# Reshaping a nanobody against a biotin-dependent enzyme

The surface this nanobody covers is a largely hydrophobic patch of strands and loops, with charged side chains around its rim. It belongs to a biotin-dependent enzyme from Pseudomonadota, and the sequence may be just one domain of that protein.

Target: MIPVVIPADLWEGEIEGAVSAWLFADGDAVRAGDLIAEVMVEKTSFDVTAPAAGILRIRVPAEQPFKRGSIIAAIA

Starting nanobody: QVQLVETGGGLVQAGGSLRLSCAASGNIRSFDLLGWYRQAPGKQRELVAAILKTGDLDYADSVQGRFTISRDNAKNAVYLQMNSLTPEDTAVYFCNALKVNPANMSVLGNYWGQGTQVTVSS

The predicted pose of the binder on its target:
Amino acid sequence: MIPVVIPADLWEGEIEGAVSAWLFADGDAVRAGDLIAEVMVEKTSFDVTAPAAGILRIRVPAEQPFKRGSIIAAIA
Amino acid sequence: QVQLVETGGGLVQAGGSLRLSCAASGNIRSFDLLGWYRQAPGKQRELVAAILKTGDLDYADSVQGRFTISRDNAKNAVYLQMNSLTPEDTAVYFCNALKVNPANMSVLGNYWGQGTQVTVSS
Repeated sequence: MIPVVIPADLWEGEIEGAVSAWLFADGDAVRAGDLIAEVMVEKTSFDVTAPAAGILRIRVPAEQPFKRGSIIAAIA
Repeated sequence: QVQLVETGGGLVQAGGSLRLSCAASGNIRSFDLLGWYRQAPGKQRELVAAILKTGDLDYADSVQGRFTISRDNAKNAVYLQMNSLTPEDTAVYFCNALKVNPANMSVLGNYWGQGTQVTVSS
């Protein structure tokens, strides 16, 4: 299992991000490098790719706020 | 190249406590996640506890309130205090460090220790 960690350096301060779209569903198979989510922070978007091949386990649903540096999913 | 070495595993009776230590050869402040995983026989390895780069802590539901992860930056070490142990906690425990490239979110490094056995008898 490899956690999908949003790097703490991706933005600064205490502002929270949110997943604007999950491009795969919970339980879907993904390959390393697949675009799995888009994260939005103050009108800036960031692409999230799968760190490994495996089964996507979504931890943070779309539109739920999360702090920078958080785990939002895992690849099992 | 980062090396991680776990110590502190052993045999303990149910209700007992153990403290695991993980010594790192690299600067632990630079990792996006420092964590403890465990793997019981016939089961998949699972994340038990993590320290995120922000200092926030994350725990599996099954250990919340019983286990405490901490780090000592001066000693370059990560610890897992395990209290109120049950036989279901029996597993090999692995220290892990993950570094992610903030420019493209790819994994720059995913480092594992060799593991330490924890056995909880009833």

Every structure and outcome here is a computer prediction, with no lab measurement behind it. Numbering runs sequentially along each chain, not by an antibody scheme. Target residues are identified as such, and all others are the binder's.

## 1. L33I and L98W

Leu33 in CDR1 rests on target Pro3, Val5 and Ile71, while Leu98 in CDR3 only grazes the first two. All told, this mutant is predicted to bind more weakly than the start, which stays in place. It has no reliable placement on the target. Branching at 33 or bulk at 98 could spoil the fit.

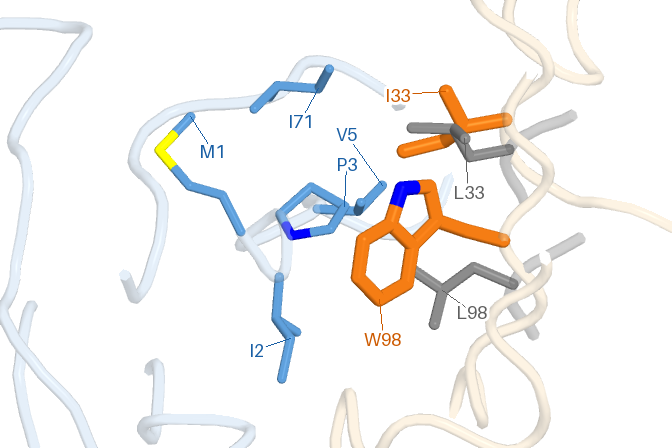
L33I and L98W near target Pro3, Val5 and Ile71, with old side chains gray, new ones orange and target residues blue. Here and below, any dashes link polar atoms that lie close in one sampled model; the description keeps to bonds found in a majority of the models.

## 2. D56S and D58S

In CDR2, Asp56 and Asp58 form salt bridges with target Lys67 and Arg59, respectively. For binding, the computed result is a loss relative to the start. The new contacts are uncertain, but short, neutral serines probably give up the charge pairing and offer little in return.

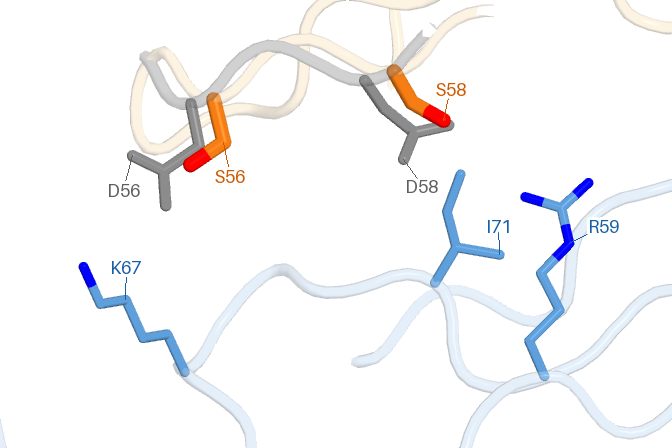
D56S and D58S with target Arg59, Lys67 and Ile71.

## 3. L33F and P102R

Leu33 lies against target Pro3, Val5 and Ile71, and Pro102 in CDR3 against target Pro7. With these mutations, predicted binding appears greatly enhanced, and both are carried forward.

Phe33 covers the same hydrophobic residues with a larger, flat face. Arg102 lies along target Pro7 and Leu10 and forms a salt bridge with target Asp9. Elsewhere, framework Tyr37 hydrogen bonds to the backbone of target Met1, Asn104 pairs backbone to backbone with target Thr49, and Lys53 leaves target Ala8. Fuller packing and the new charge pair may both contribute.

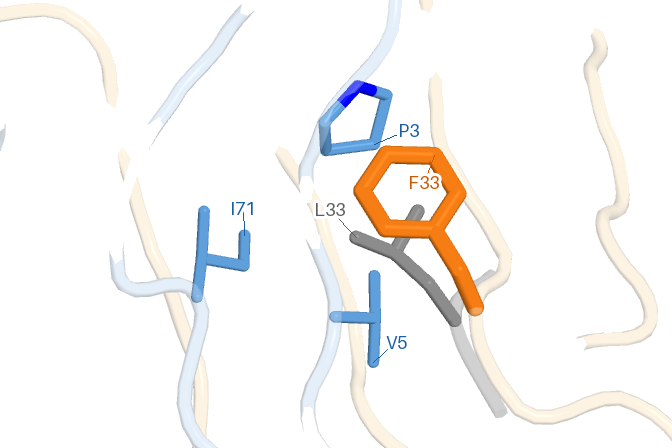
L33F with target Pro3, Val5 and Ile71.

## 4. D32T

Asp32 in CDR1 sits close to another negative charge, target Asp9. Overall, the D32T mutant is expected to bind far more weakly than the best design so far. No dependable complex emerges. Removing a repulsion would normally help, so the contacts don't explain this result.

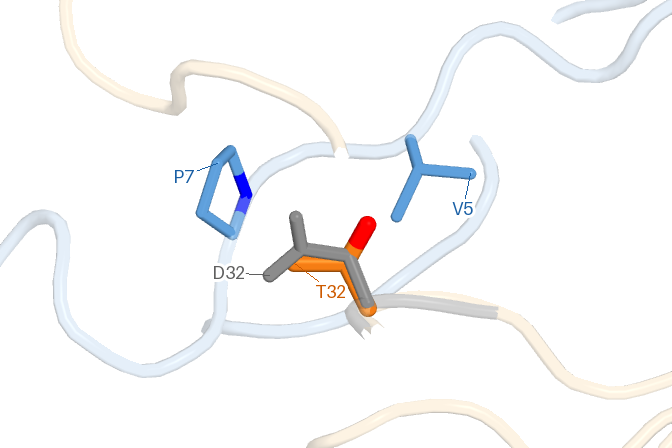
D32T overlaid on the earlier design's pose, beside target Val5 and Pro7.

## 5. R102H and M105R

Arg102 pairs with target Asp9, and Met105 in CDR3 nestles among target Ile6, Pro7, Leu10 and Val48. The modelled result is a large loss of binding, with no clear bound position. Histidine is shorter than arginine and mostly neutral, and Arg105 would bring charge into a greasy site, so either could be responsible.

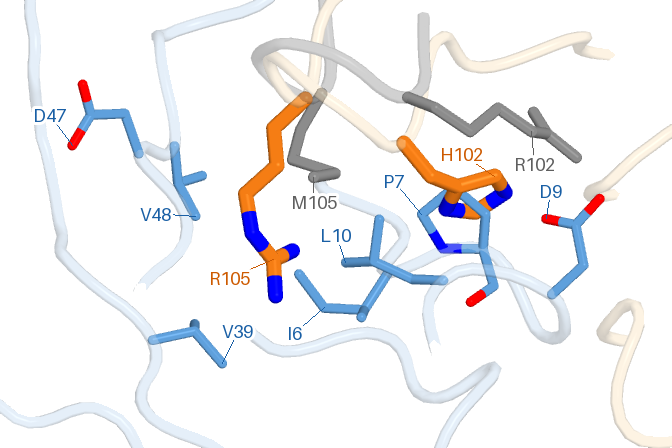
R102H and M105R overlaid on the earlier pose, with target Ile6, Pro7, Asp9, Leu10 and Val48.

## 6. D32W

Asp32, the neighbour of target Asp9, now becomes tryptophan. In the presence of D32W, predicted binding appears sharply diminished, and the docking is uncertain. Since a small polar replacement and a large aromatic one both fare badly, the aspartate may help shape CDR1, though its target contacts don't show this.

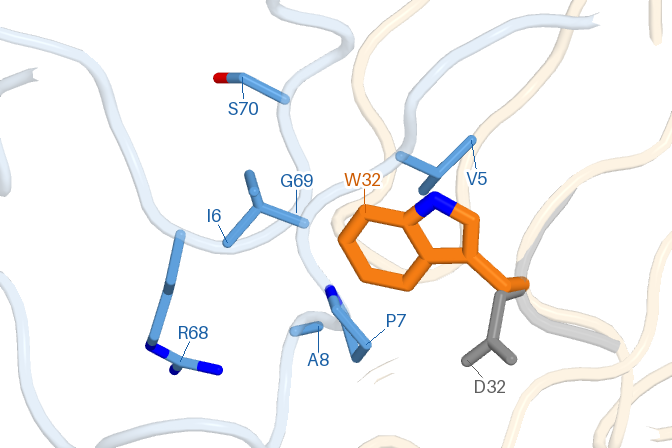
D32W overlaid on the earlier pose, near target Val5 to Ala8 and Arg68 to Ser70.

## 7. D56Y

In the best design so far, Asp56 only brushes target Lys67. All told, the D56Y mutant is predicted to bind far more strongly, and the mutation is kept.

Tyr56 lies against target Ser70 and Ile71 and hydrogen bonds to the latter's backbone. Its neighbours engage too: Leu52 meets target Gly69, Thr54 hydrogen bonds to that glycine's backbone, and Lys53 returns to target Ala8. As the only mutation, tyrosine gets the credit, probably because it seats CDR2 along this strand.

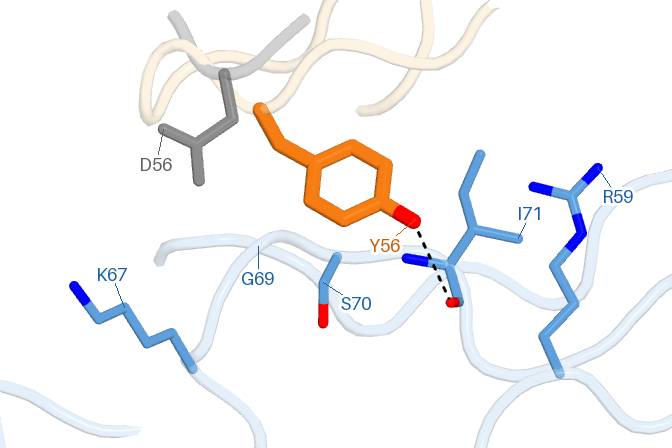
D56Y with target Arg59, Lys67, Gly69, Ser70 and Ile71.

## 8. L98V and R102G

Leu98 touches target Pro3, while Arg102 engages target Pro7, Asp9 and Leu10. Computed binding shows a large loss relative to the best design so far. No trustworthy arrangement is found. Glycine removes the salt-bridging side chain and may loosen CDR3, and valine may be too short to reach the target.

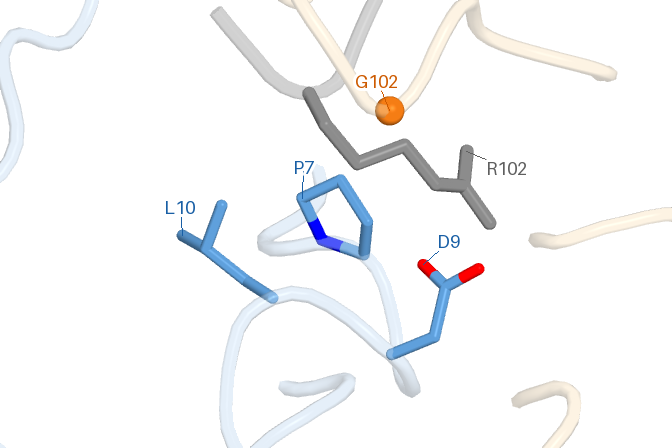
R102G with target Pro7, Asp9 and Leu10.

## 9. Y56F and V100T

Tyr56 contacts target Ser70 and Ile71, and Val100 in CDR3 sits on target Val5 and Pro7. With this pair, modelled binding appears greatly diminished.

Phe56 makes no lasting contact, Thr100 keeps only target Pro7, and Thr54 loses its hydrogen bond to target Gly69. The tyrosine hydroxyl may be what holds the ring in place, although a more polar residue at 100 could share the blame.

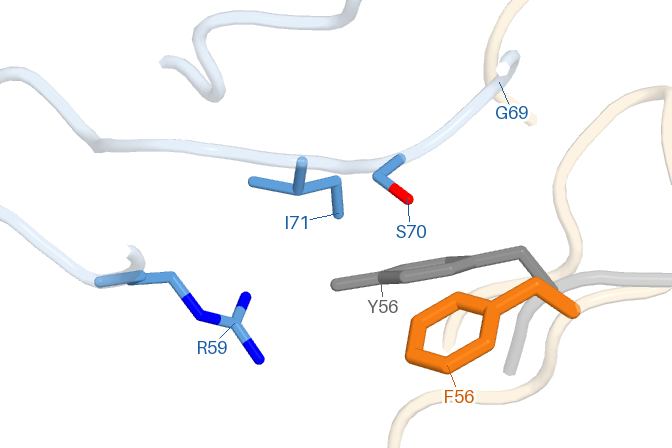
Y56F with target Arg59, Gly69, Ser70 and Ile71.

## 10. R102V

Arg102, which spans target Pro7 and Leu10 and pairs with target Asp9, changes alone. Overall, the mutant is expected to bind much more weakly, and its position on the target is unresolved. Valine is hydrophobic but short and uncharged, which suggests this site needs arginine's reach, its charge or both.

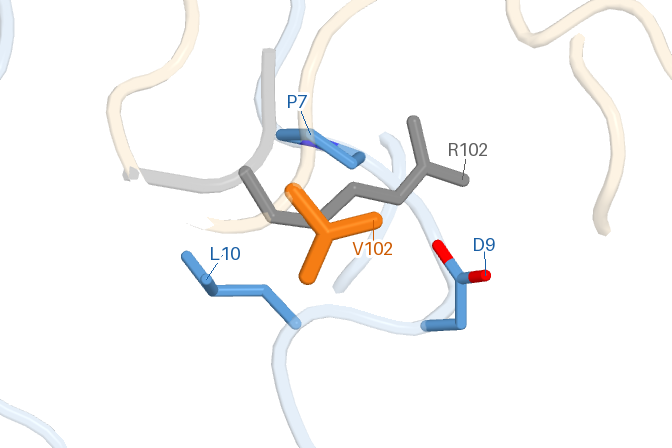
R102V with target Pro7, Asp9 and Leu10.

## 11. F33S and L52S

Phe33 covers target Pro3, Val5 and Ile71, and Leu52 in CDR2 runs along target Gly69 to Ile71. The predicted result is a heavy loss of binding, without a well-defined complex. Small polar serines would likely strip away much of the hydrophobic cover around target Ile71.

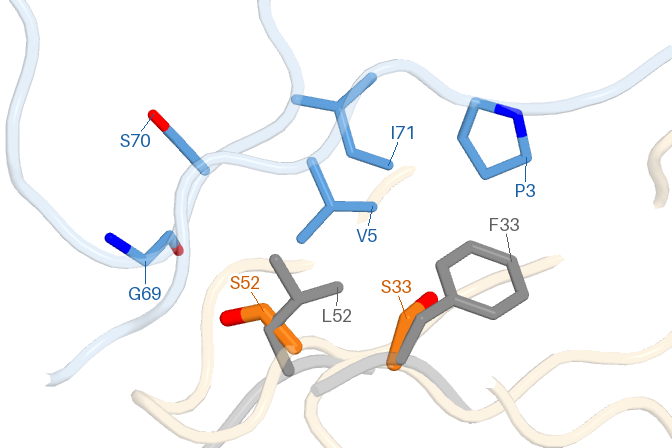
F33S and L52S overlaid on the earlier pose, with target Pro3, Val5 and Gly69 to Ile71.

## 12. A50V and T54E

In CDR2, Ala50 skims target Ile71, while Thr54 touches target Ala8 and hydrogen bonds to the backbone of target Gly69. With both mutations, computed binding appears much reduced. The new contacts can't be read reliably. Valine may crowd the interface, and glutamate lacks threonine's hydroxyl and adds negative charge in the vicinity of target Asp9.

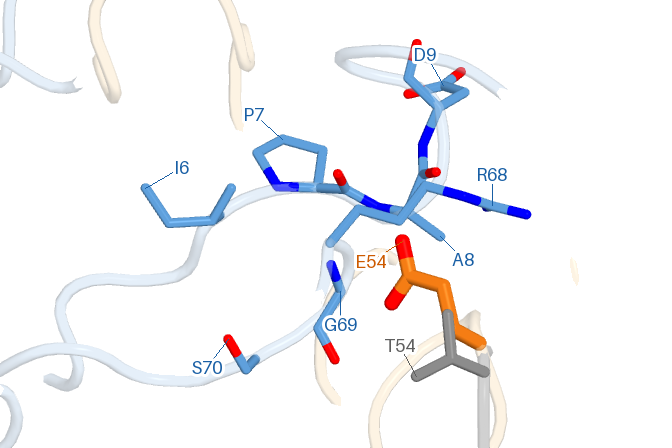
T54E overlaid on the earlier pose, near target Ala8, Asp9, Arg68 and Gly69.

## 13. L52H

Leu52 lies along target Gly69, Ser70 and Ile71. All told, the L52H mutant is predicted to bind far more weakly, with no convincing docked structure. A rigid, polar ring probably fits this stretch poorly. A need for hydrophobic packing here would also agree with the earlier mutant containing L52S.

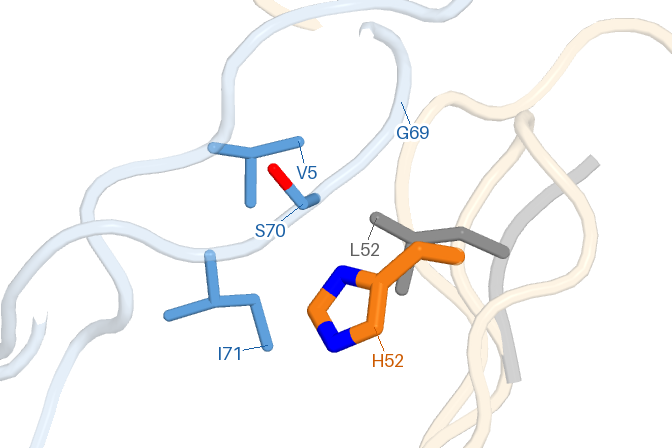
L52H overlaid on the earlier pose, with target Val5 and Gly69 to Ile71.

## 14. K53L and D58Y

Lys53 in CDR2 touches target Ala8, and Asp58 has its salt bridge with target Arg59. For binding, the computed result is a gain over the best design so far, and both mutations are carried forward.

Leu53 keeps the contact with target Ala8. Tyr58 leans on target Met1 and Arg59, and that arginine now hydrogen bonds to Tyr56. Meanwhile, Asp32 lets go of target Pro7, and Val107 of target Pro51. The new packing and hydrogen bond seem to outweigh the lost salt bridge, but neither mutation is tested alone.

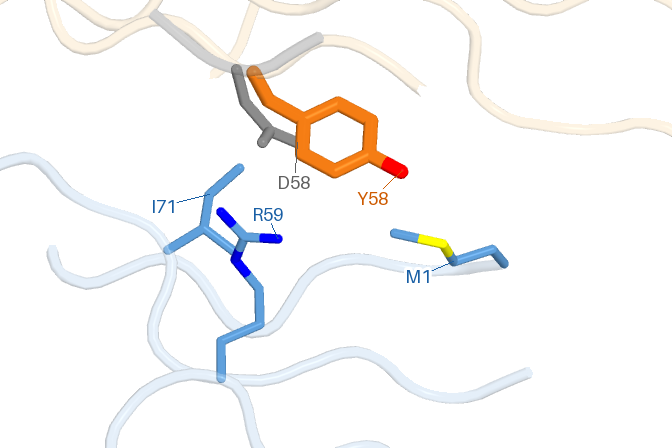
D58Y with target Met1, Arg59 and Ile71.

## 15. Y56H and N104T

Tyr56 now hydrogen bonds to both target Arg59 and the backbone of target Ile71. Asn104 in CDR3 rests against target Thr49 and bonds to it through its own backbone. With these mutations, predicted binding appears strongly diminished, and the placement is doubtful. Histidine probably can't reach tyrosine's partners, and branched threonine may distort the backbone at 104.

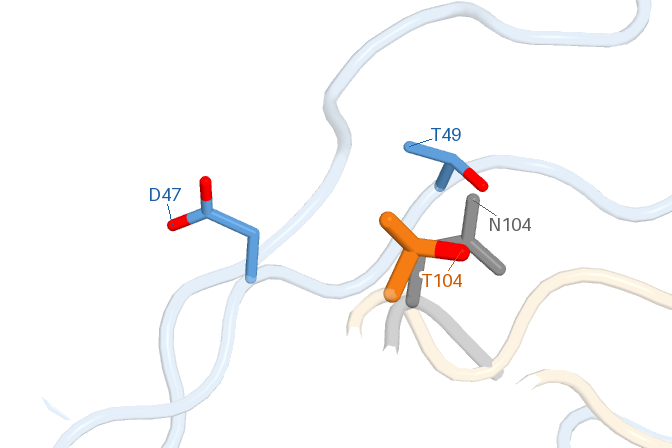
N104T with target Asp47 and Thr49.

## 16. F33W and L53F

Phe33 sits over target Pro3, Val5 and Ile71, and Leu53 against target Ala8. Overall, this mutant is expected to bind much more weakly, and it settles into no reliable position. Both replacements are hydrophobic but larger, so crowding at either site is plausible.

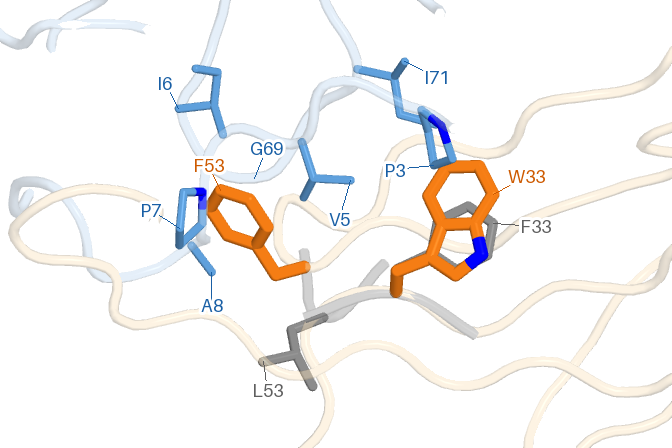
F33W and L53F overlaid on the earlier pose, with target Pro3, Val5, Ala8 and Ile71.

## 17. Y56I and S106Y

Tyr56 links target Arg59, Ser70 and Ile71, whereas Ser106 in CDR3 hardly reaches target Thr49. The modelled result is a large loss of binding against the best design so far.

Tyr106 finds target Ala32, Gly33, Ala50 and Pro51, and Val107 regains that proline. However, Ile56 only grazes target Arg68 to Ser70, Leu52 loses target Ile71, and Thr54 loses target Gly69. The extra CDR3 contacts apparently can't make up for a loosened CDR2.

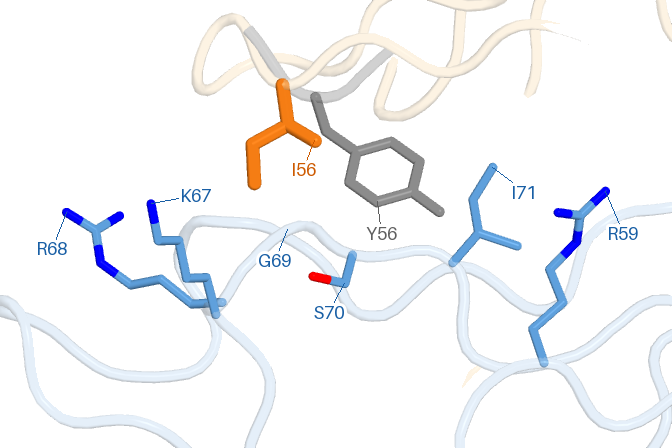
Y56I with target Arg59 and Lys67 to Ile71.

## 18. Y56D and S106A

Tyr56, hydrogen bonded to target Arg59 and Ile71, reverts to aspartate, and Ser106, at the edge of target Thr49, becomes alanine. In their presence, predicted binding appears far weaker.

Asp56 just brushes target Lys67, and Ala106 is as peripheral as the serine was. Val107 regains target Pro51, but Thr54 loses target Gly69 and Val100 loses target Val5. Removing the tyrosine is the likelier cause, since D56Y alone gives a large predicted gain.

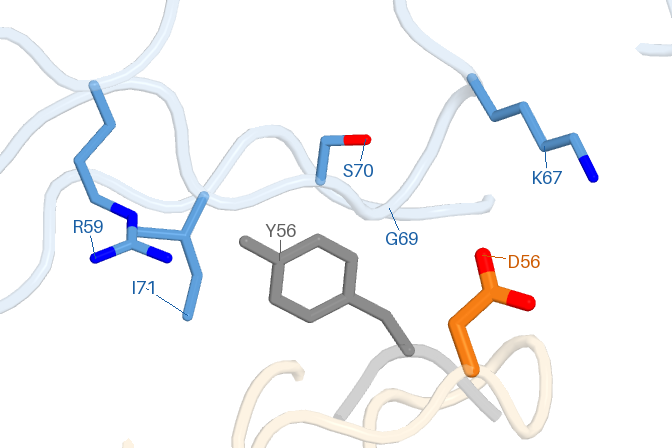
Y56D with target Arg59, Lys67 and Gly69 to Ile71.

## The best design and what this target wants

The best design overall is mutant 14, carrying L33F, K53L, D56Y, D58Y and P102R. It is predicted to bind far better than the start, with a confidently modelled interface.

Final nanobody: QVQLVETGGGLVQAGGSLRLSCAASGNIRSFDFLGWYRQAPGKQRELVAAILLTGYLYYADSVQGRFTISRDNAKNAVYLQMNSLTPEDTAVYFCNALKVNRANMSVLGNYWGQGTQVTVSS

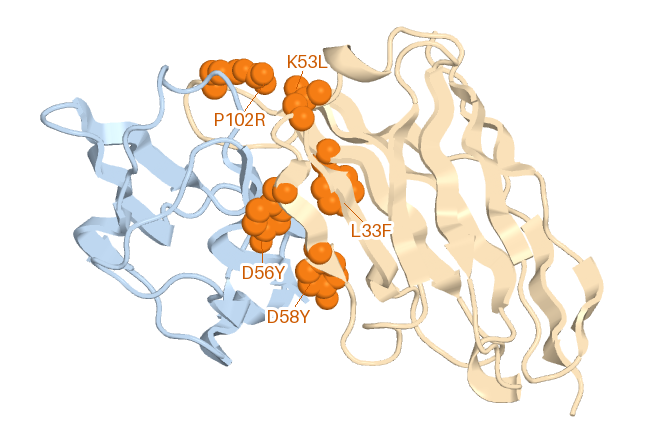
The whole final complex, with the target pale blue, the binder pale orange and side chains that differ from the start as orange spheres.

The predictions favor a closely fitted hydrophobic centre: Phe33 over target Pro3, Val5 and Ile71, and Leu52 along target Gly69 to Ile71. Leu98, Val100 and Met105 extend this nonpolar cover from target Pro3 to Leu10 and Val48.

Around that centre, they favor side chains that both pack and make a polar bond. The best supported are Tyr56, which reaches target Arg59 and the backbone of target Ile71, and Arg102, which pairs with target Asp9. Thr54 and Asn104 add hydrogen bonds to the target's backbone, while Leu53 and Tyr58 are favored as a pair.

They argue against replacing Tyr56, shortening Arg102, or putting polar residues into the hydrophobic centre. Extra bulk there also looks risky, though that evidence comes from double mutants. Finally, they favor keeping Asp32 despite the like charge of target Asp9, so an apparent repulsion is worth testing before it is designed away.